The binder covers a surface of the heme ABC exporter ATP-binding protein CcmA made of a short helical stretch and the loops around it. Charged side chains are plentiful there, interspersed with small residues and accessible backbone. The binder is a nanobody, and residues are numbered sequentially along each chain, without an antibody numbering scheme.

Target: MPRIGQESVAPSPAVPLTPHPSSSASSTDAPPRSHVAVARSVDVRIGRTRVLAGLDFTVAPGEVVGVTGPNGSGKSTLLRVLATLRRPAAGSLEILGRSWPHVSTPEVRRRIVLVGHDPGLHPDLTLAENLELVAALSGESSSSARCALADVGLAAAADRPAGACSEGMRRRSGLARALLCRPQLLLLDEPHASLDVASRPLVAGIADRVTARGGAVVVVTHDVEGANGHLDRVLTLQGGRLTAEARG

Starting nanobody: QVKLEESGGGSVQTGGSLRLTCAASGRTSILYAMGWFRQAPGKEREFVSGIDLSDGDAGYADSVKGRFTISRDNAKNTVDLQMNSLKPEDTAIYYCAARPPAEYRRLGTPLDYWGQGTQVTVSS

Predicted starting complex, target first:
């Protein structure tokens, strides 16, 4: 996966003779990258509460960003803003080069996937039937649906009604849906919750697939230590704003 | 350690083609992805294309989709970017990038490996 992101010896005193000059400083310092999503000075109110208050956020292609903070700090609200499911009251949002109102078009939204607590499965359909519908709407074959279930460890449960599945199985089905949709922006709300220990690496694997194609991933989690090796950076949401965690 | 070396840059006229190659050496078995970014003068580095080394699944920036094709050769540890129908706005330094899987990043490997870049110039 092209991890996206983007320098020797002090340069020769003149002009380099090749397109790859050695420079002692530039080879280790990646220049700033363009962004998949940019939120600038974003406000969101829910009732009388300003849940996001001048919030700034960016995520770049190939980047996996973690967002932590106490329950009720607005982490799910942030994900809904990034999913274009909640328009900011103030500030600006740009996703995949588009701003409101164009950011809310089907063209942009089909490139965004939010995996939250509710997987959106019809309880009377099997897991396979649910994902076959998703595949059809995404222009994928029905066999892709079963492959996605197999990729999240649900091949044996594919013919089980979604209503008969455990919470962990339904959560993994949401991850399978993300695989089918091939998002350029993947938003994960507590993706490790209700996963057994053996299934927790699935989240990192899915993030790797998305970032290999130049996509970006945002993970809301309270378990930063369990996910720390999978995240490129971590931000803390508090007081309606994000701050970077100090690097050790 | 992984080292990346780009080649194939140069000058062409509008409508022309170039093929860039990135050769990876060192501990290449730890890489899951390789790809290309570019940086025009005065602009931020932007994603161009990327490929999953395990299955060949590829992604492209909207600005190059349909004109550029990324491919891999895992036996040679190379990734190529075939650039067709070049435009003056494709003028930039093109950087190869590679990334190990998340599990290896926790073992003290760098988050990303970068080449030194190769100049592509498209004249009108």
């Amino acid at each position: 996966m092209p991890r996206i992101g983007q320098e020797s010896v002090a340069p020769s005193p003149a002009v380099p003779l090749t397109p790859h000059p050695s420079s002692s400083a530039s080879s280790t310092d990646a220049p700033p990258r363009s962004h998949v999503a940019v939120a600038r000075s974003v406000d969101v109110r829910i009732g009388r509460t300003r849940v996001l208050a001048g919030l700034d956020f960016t995520v770049a292609p190939g980047e996996v960003v973690g967002v932590t903070g106490p329950n009720g700090s607005g982490k799910s609200t942030l994900l809904r803003v990034l999913a274009t499911l909640r328009r900011p009251a103030a500030g600006s949002l740009e996703i995949l080069g588009r701003s409101w109102p164009h950011v809310s078009t089907p063209e942009v939204r089909r490139r965004i996937v939010l995996v939250g607590h509710d997987p959106g499965l019809h309880p009377d359909l099997t897991l396979a039937e649910n994902l076959e519908l998703v595949a059809a709407l995404s222009g994928e074959s029905s066999s892709s649906a079963r492959c996605a279930l197999a990729d999240v460890g649900l091949a044996a449960a594919a013919d089980r009604p979604a209503g008969a599945c455990s919470e962990g199985m339904r959560r993994r089905s949401g991850l399978a849906r993300a695989l089918l949709c091939r998002p350029q922006l993947l938003l994960l709300d507590e993706p490790h919750a209700s996963l057994d220990v053996a299934s927790r690496p699935l989240v990192a694997g899915i993030a790797d697939r998305v970032t290999a194609r130049g996509g970006a991933v945002v993970v809301v989690t309270h378990d930063v230590e369990g996910a720390n090796g999978h995240l490129d950076r971590v931000l803390t949401l508090q007081g309606g704003r994000l701050t970077a965690e100090a690097r050790g | 350690q992984v080292k990346l070396e780009e080649s194939g840059g140069g000058s062409v006229q509008t409508g022309g083609s170039l093929r860039l190659t990135c050769a990876a050496s060192g501990r290449t078995s730890i890489l899951y992805a390789m790809g290309w970014f570019r940086q025009a003068p005065g602009k931020e580095r932007e994603f161009v294309s990327g490929i999953d080394l395990s299955d060949g699944d590829a992604g492209y920036a909207d600005s190059v989709k349909g004109r550029f094709t990324i491919s891999r050769d895992n036996a040679k540890n190379t990734v190529d970017l075939q650039m067709n129908s070049l435009k003056p706005e494709d003028t930039a330094i093109y950087y190869c990038a590679a990334r190990p899987p998340a599990e290896y990043r926790r073992l003290g490997t760098p988050l990303d490996y970068w080449g030194q870049g190769t100049q592509v110039t498209v004249s009108s």

Every structure and every change in binding described here is computed, not measured. Each step mutates the working design, the best so far, and is compared with it.

## Step 1: positions 105 and 106

Is R105→V with R106→G a favourable change for binding?

Result: No, it is predicted to be strongly unfavourable. In CDR3, R105 forms a salt bridge with target D208 and hydrogen-bonds to the backbone of target H230, while R106 rests against target G229. The variant finds no reliable pose. Valine cannot make those polar bonds, a plausible cause, though glycine may contribute too.

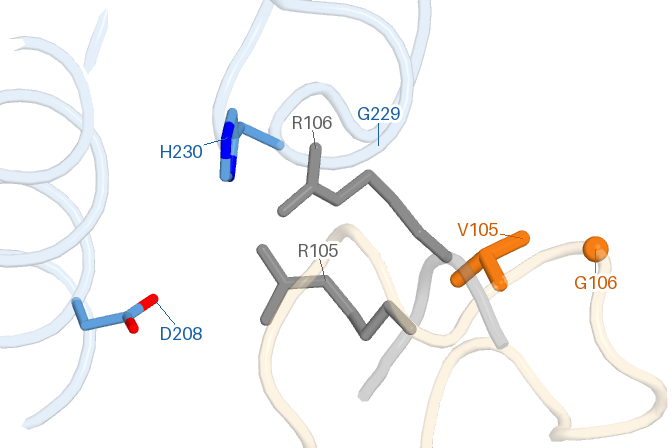
R105→V and R106→G are laid onto the earlier pose near target D208, G229 and H230, with old side chains gray, new ones orange and target residues blue. Here and below, any dashes link polar atoms that lie close in one sampled model; the discussion ignores those that don't recur across predictions.

## Step 2: positions 34 and 59

Is M34→Q with G59→S bad news?

Result: Yes, very bad news for predicted binding. M34 in CDR1 has no lasting target contact, and G59 in CDR2 only grazes target R213, yet the variant cannot be placed with confidence. Contacts do not explain this. Position 34 usually faces a nanobody's core, so a polar residue may unsettle the fold.

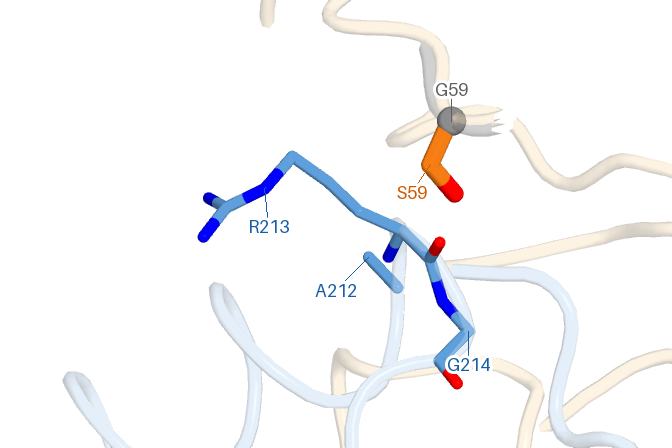
G59→S is laid onto the earlier pose beside target A212, R213 and G214.

## Step 3: positions 102 and 106

Is A102→P with R106→E enhancing, neutral or detrimental?

Result: Highly detrimental to modelled affinity. A102 in CDR3 lies against target H230 and hydrogen-bonds through its backbone to target D208. Proline has no amide hydrogen to donate, and glutamate reverses the charge beside target G229. Either could explain why no convincing pose emerges.

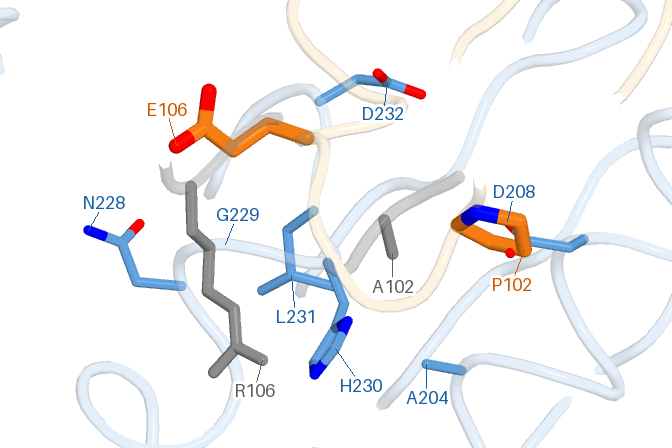
A102→P and R106→E are laid onto the earlier pose near target D208, G229 and H230.

## Step 4: positions 57 and 99

Does D57→R with R99→Q favour binding?

Result: No, the prediction is far worse. D57 in CDR2 pairs with target R182 and R213. R99 in CDR3 pairs with target D232 and hydrogen-bonds to the backbone of target G62. The variant has no dependable pose, probably because one mutation sets like charges together while the other removes a complementary charge.

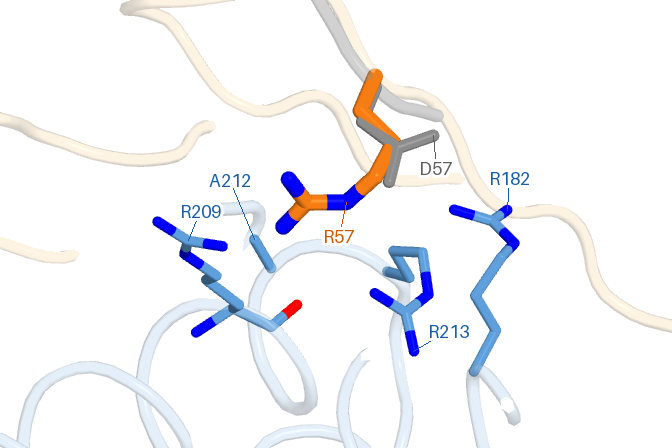
D57→R is laid onto the earlier pose near target R182 and R213.

## Step 5: positions 33 and 105

Should we take A33→M with R105→T as bad news?

Result: Yes, computed binding suffers greatly. A33 in CDR1 sits against target A212, where methionine may be too large. Threonine is short and uncharged, unable to replace R105's salt bridge to target D208. No trustworthy pose remains, and we cannot divide the blame.

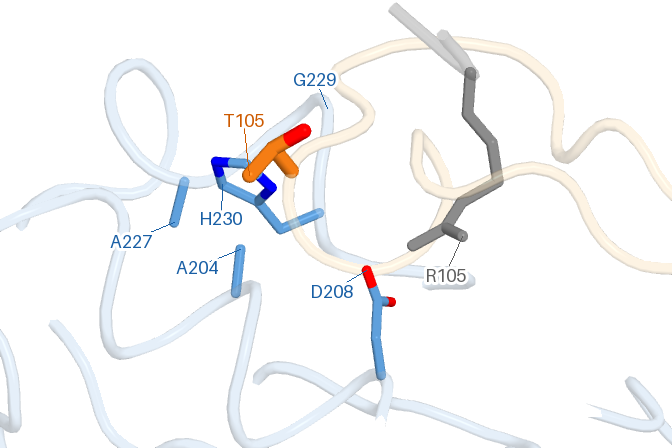
R105→T is laid onto the earlier pose near target D208 and H230.

## Step 6: positions 51 and 106

How would you classify I51→D with R106→N?

Result: Severely detrimental, by prediction. I51 in CDR2 only brushes target A212, and R106 leans on target G229. Again the pose is unresolved. Aspartate may put a charge where the nanobody needs hydrophobic packing, although losing R106 could also matter.

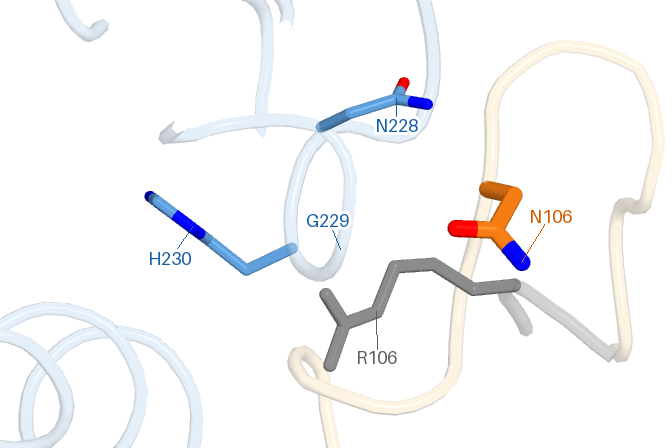
R106→N is shown near target N228, G229 and H230.

## Step 7: positions 34 and 51

Is M34→R with I51→L favourable?

Result: No, it is predicted to be unfavourable. Binder position 34 still makes no stable contact, and leucine skims target A212 as isoleucine does. The nanobody nevertheless adopts a different pose, which these contacts leave unexplained. The starting sequence remains the working design.

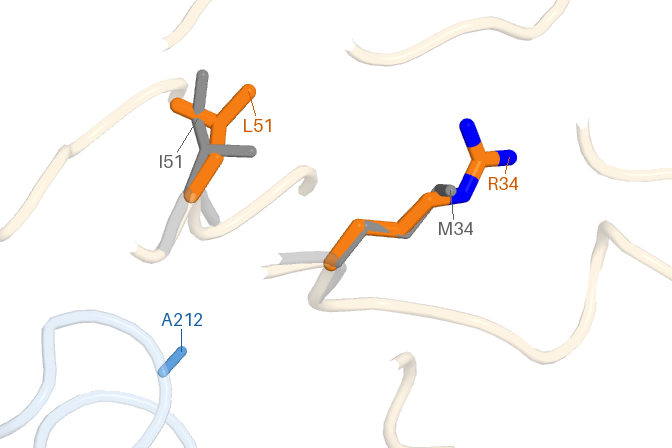
M34→R and I51→L are shown near target A212, with the old binder laid onto the new pose.

## Step 8: positions 101 and 113

Is P101→A with Y113→D bad news for the binder?

Result: No, it is good news for predicted binding, and both mutations enter the working design. In CDR3, position 101 grazes target D208 before and after, while position 113 has no persistent contact. The pose shifts, however: binder L107 gains packing against target L231, R233 and V234, and binder D57 loses its packing on target R213. The benefit seems indirect, perhaps from letting CDR3 settle differently, and neither mutation can claim it alone.

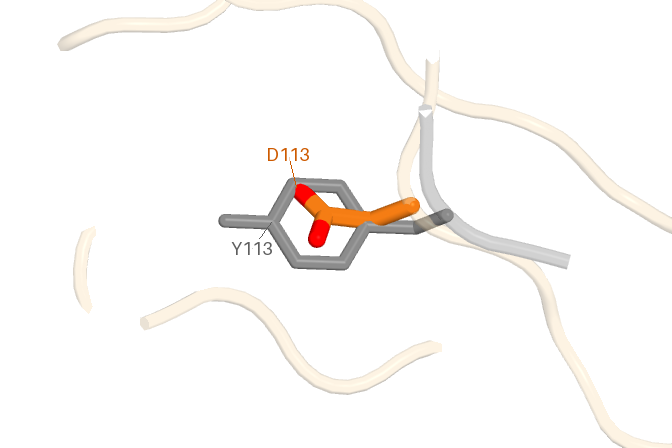
Y113→D is shown with no target residue close enough to be drawn.

## Step 9: position 33

Would you call A33→S enhancing, neutral or detrimental?

Result: Strongly enhancing in the model, and serine is carried forward. Like alanine, it nestles against target A212. As the pose shifts, binder Y32 gains packing on target R209 and gives up a hydrogen bond to target T211. Serine makes no evident new bond, so contacts hardly explain the size of the gain. A small polar residue may simply seat CDR1 better.

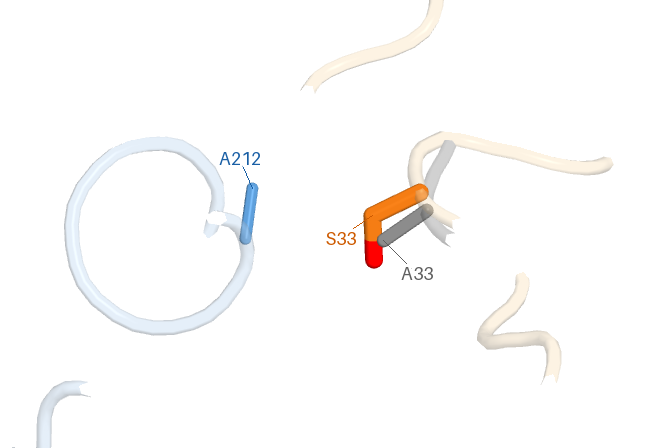
A33→S is shown beside target A212.

## Step 10: position 52

Can we count D52→W as favourable?

Result: No, expected binding is far worse, with no credible pose. D52 in CDR2 lies against target A212, and tryptophan is probably too bulky to fit against this helix. Because the mutation comes alone, we can assign the loss to this position.

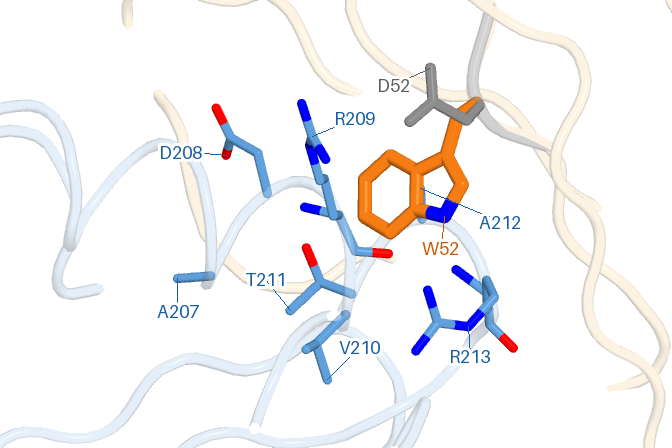
D52→W is laid onto the earlier pose beside target residues A207 to R213.

## Step 11: positions 32 and 112

Does Y32→N with D112→H spell bad news?

Result: No, predicted binding improves, and the working design takes both. Y32 in CDR1 rests on target D208, R209 and A212. Asparagine keeps only the D208 contact but adds a hydrogen bond to its backbone. In CDR3, D112's salt bridge to target R33 gives way to histidine's faint contact with target P61 and G62, and the pose shifts. The new hydrogen bond may outweigh the losses, but the pair is never separated.

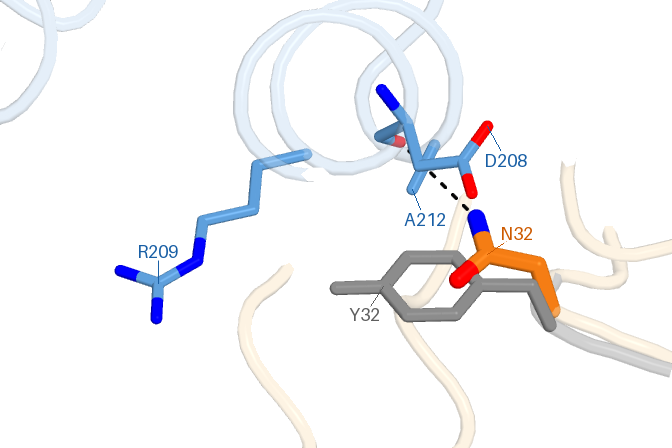
Y32→N is shown near target D208, R209 and A212.

## Step 12: positions 51 and 105

Which class does I51→F with R105→M fall into?

Result: Detrimental, with a large computed loss. By now I51 makes a backbone-to-backbone hydrogen bond with target A212, which phenylalanine merely brushes. R105 pairs with target D208 and D232 and bonds to the H230 backbone, whereas methionine only grazes target G229 and D232. In the shifted pose, binder R45 loses a backbone hydrogen bond to target S34, and binder L107 leaves target R233. Length without charge seems insufficient at 105, though phenylalanine may share the blame.

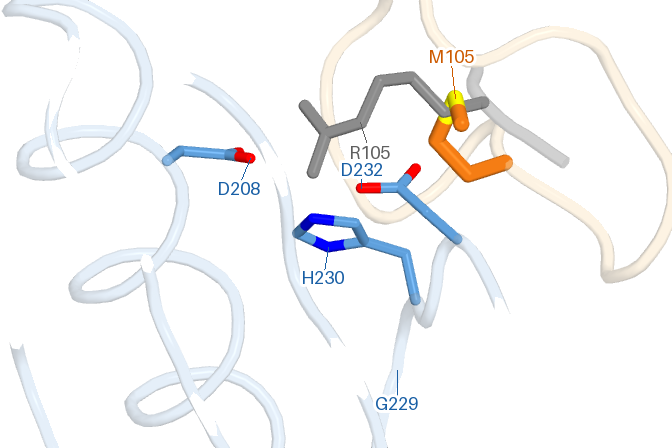
R105→M is shown near target D208, G229, H230 and D232.

## Step 13: positions 33 and 101

Is S33→L with A101→R a favourable move?

Result: No, it is predicted to be very unfavourable. Leucine still meets target A212, and arginine, like alanine, only skims target D208, forming no salt bridge. The pose shifts, and binder N32, R45 and R99 lose hydrogen bonds to target D208, S34 and G62, respectively. The added bulk probably nudges the partners out of register.

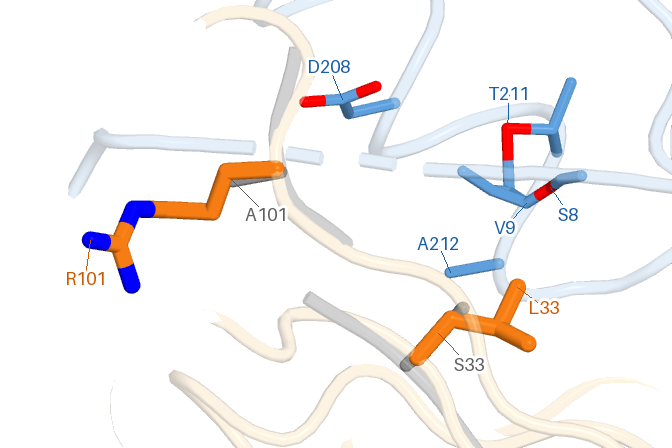
S33→L and A101→R are shown near target D208, T211 and A212, with the old binder laid onto the new pose.

## Step 14: positions 57 and 99

Would D57→E with R99→W be bad news?

Result: Yes, modelled binding falls sharply. D57's salt bridges to target R182 and R213 vanish, as do R99's bonds to target G62 and D232. In a different pose, glutamate grazes target L137, while tryptophan lies against target H122, L125 and L133 and hydrogen-bonds to target N130. Keeping the negative charge at 57 does not hold the original site when R99 also changes.

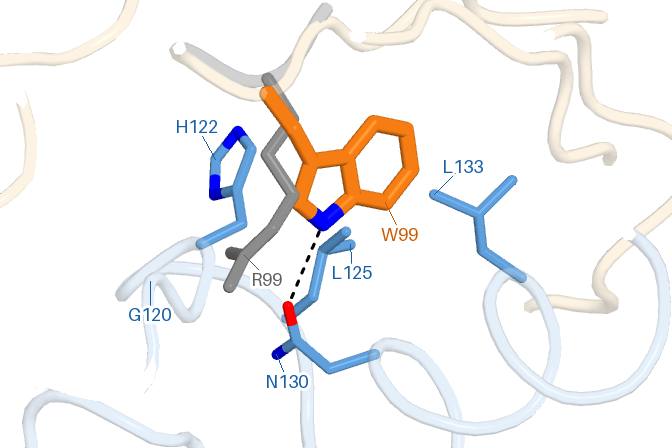
R99→W is shown near target H122, L125, N130 and L133, with the old binder laid onto the new pose.

## Step 15: position 50

Is G50→S enhancing, neutral or detrimental?

Result: About neutral for predicted affinity, so the working design keeps glycine. G50 in CDR2 scarcely reaches target A212, whereas serine hydrogen-bonds to its backbone and packs against target R213. The pose shifts, and binder I51 loses its own bond to A212. Binder F47 replaces R45 in a backbone bond to target S34, while binder D57 replaces F47 against target R213. These exchanges appear to cancel.

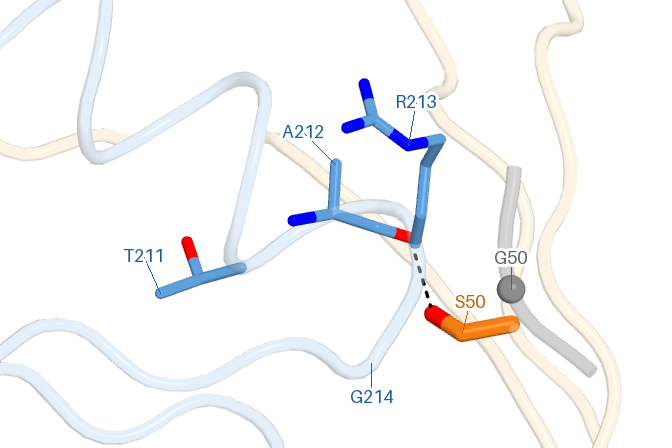
G50→S is shown beside target T211, A212, R213 and G214.

## What the target wants

The best design comes from step 11 and carries Y32→N, A33→S, P101→A, D112→H and Y113→D. It is predicted to bind far better than the start, with a confidently modelled interface.

Final nanobody: QVKLEESGGGSVQTGGSLRLTCAASGRTSILNSMGWFRQAPGKEREFVSGIDLSDGDAGYADSVKGRFTISRDNAKNTVDLQMNSLKPEDTAIYYCAARPAAEYRRLGTPLHDWGQGTQVTVSS

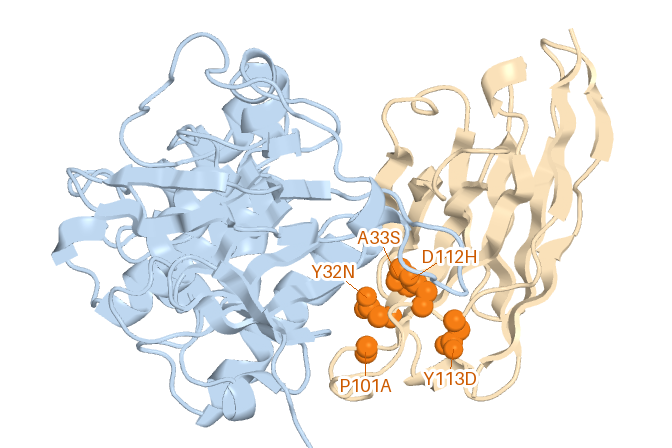
The final complex shows the target in pale blue, the binder in pale orange and side chains that differ from the start as orange spheres.

The predictions favour complementary charges: binder R99 and R105 facing target D232 and D208, binder D57 facing target R182 and R213, and binder D62 facing target R111. Every variant replacing D57, R99 or R105 fares far worse, though always with a second mutation present.

Along the target helix from D208 to A212, they favour compact binder residues: N32, S33, D52 and A102, with backbone hydrogen bonds from A102 and I51. Hydrophobic side chains serve around this core, with binder F37 and F47 on target P61, and binder L107 against target L231 to V234. Binder E44 and R45 hold the target loop around S34.

The predictions argue against bulk beside target A212, most clearly at binder position 52 and probably at 33, and against removing or reversing the paired charges. More tentatively, they favour leaving binder M34, I51 and R106 alone, since each is changed only in pairs that fare worse.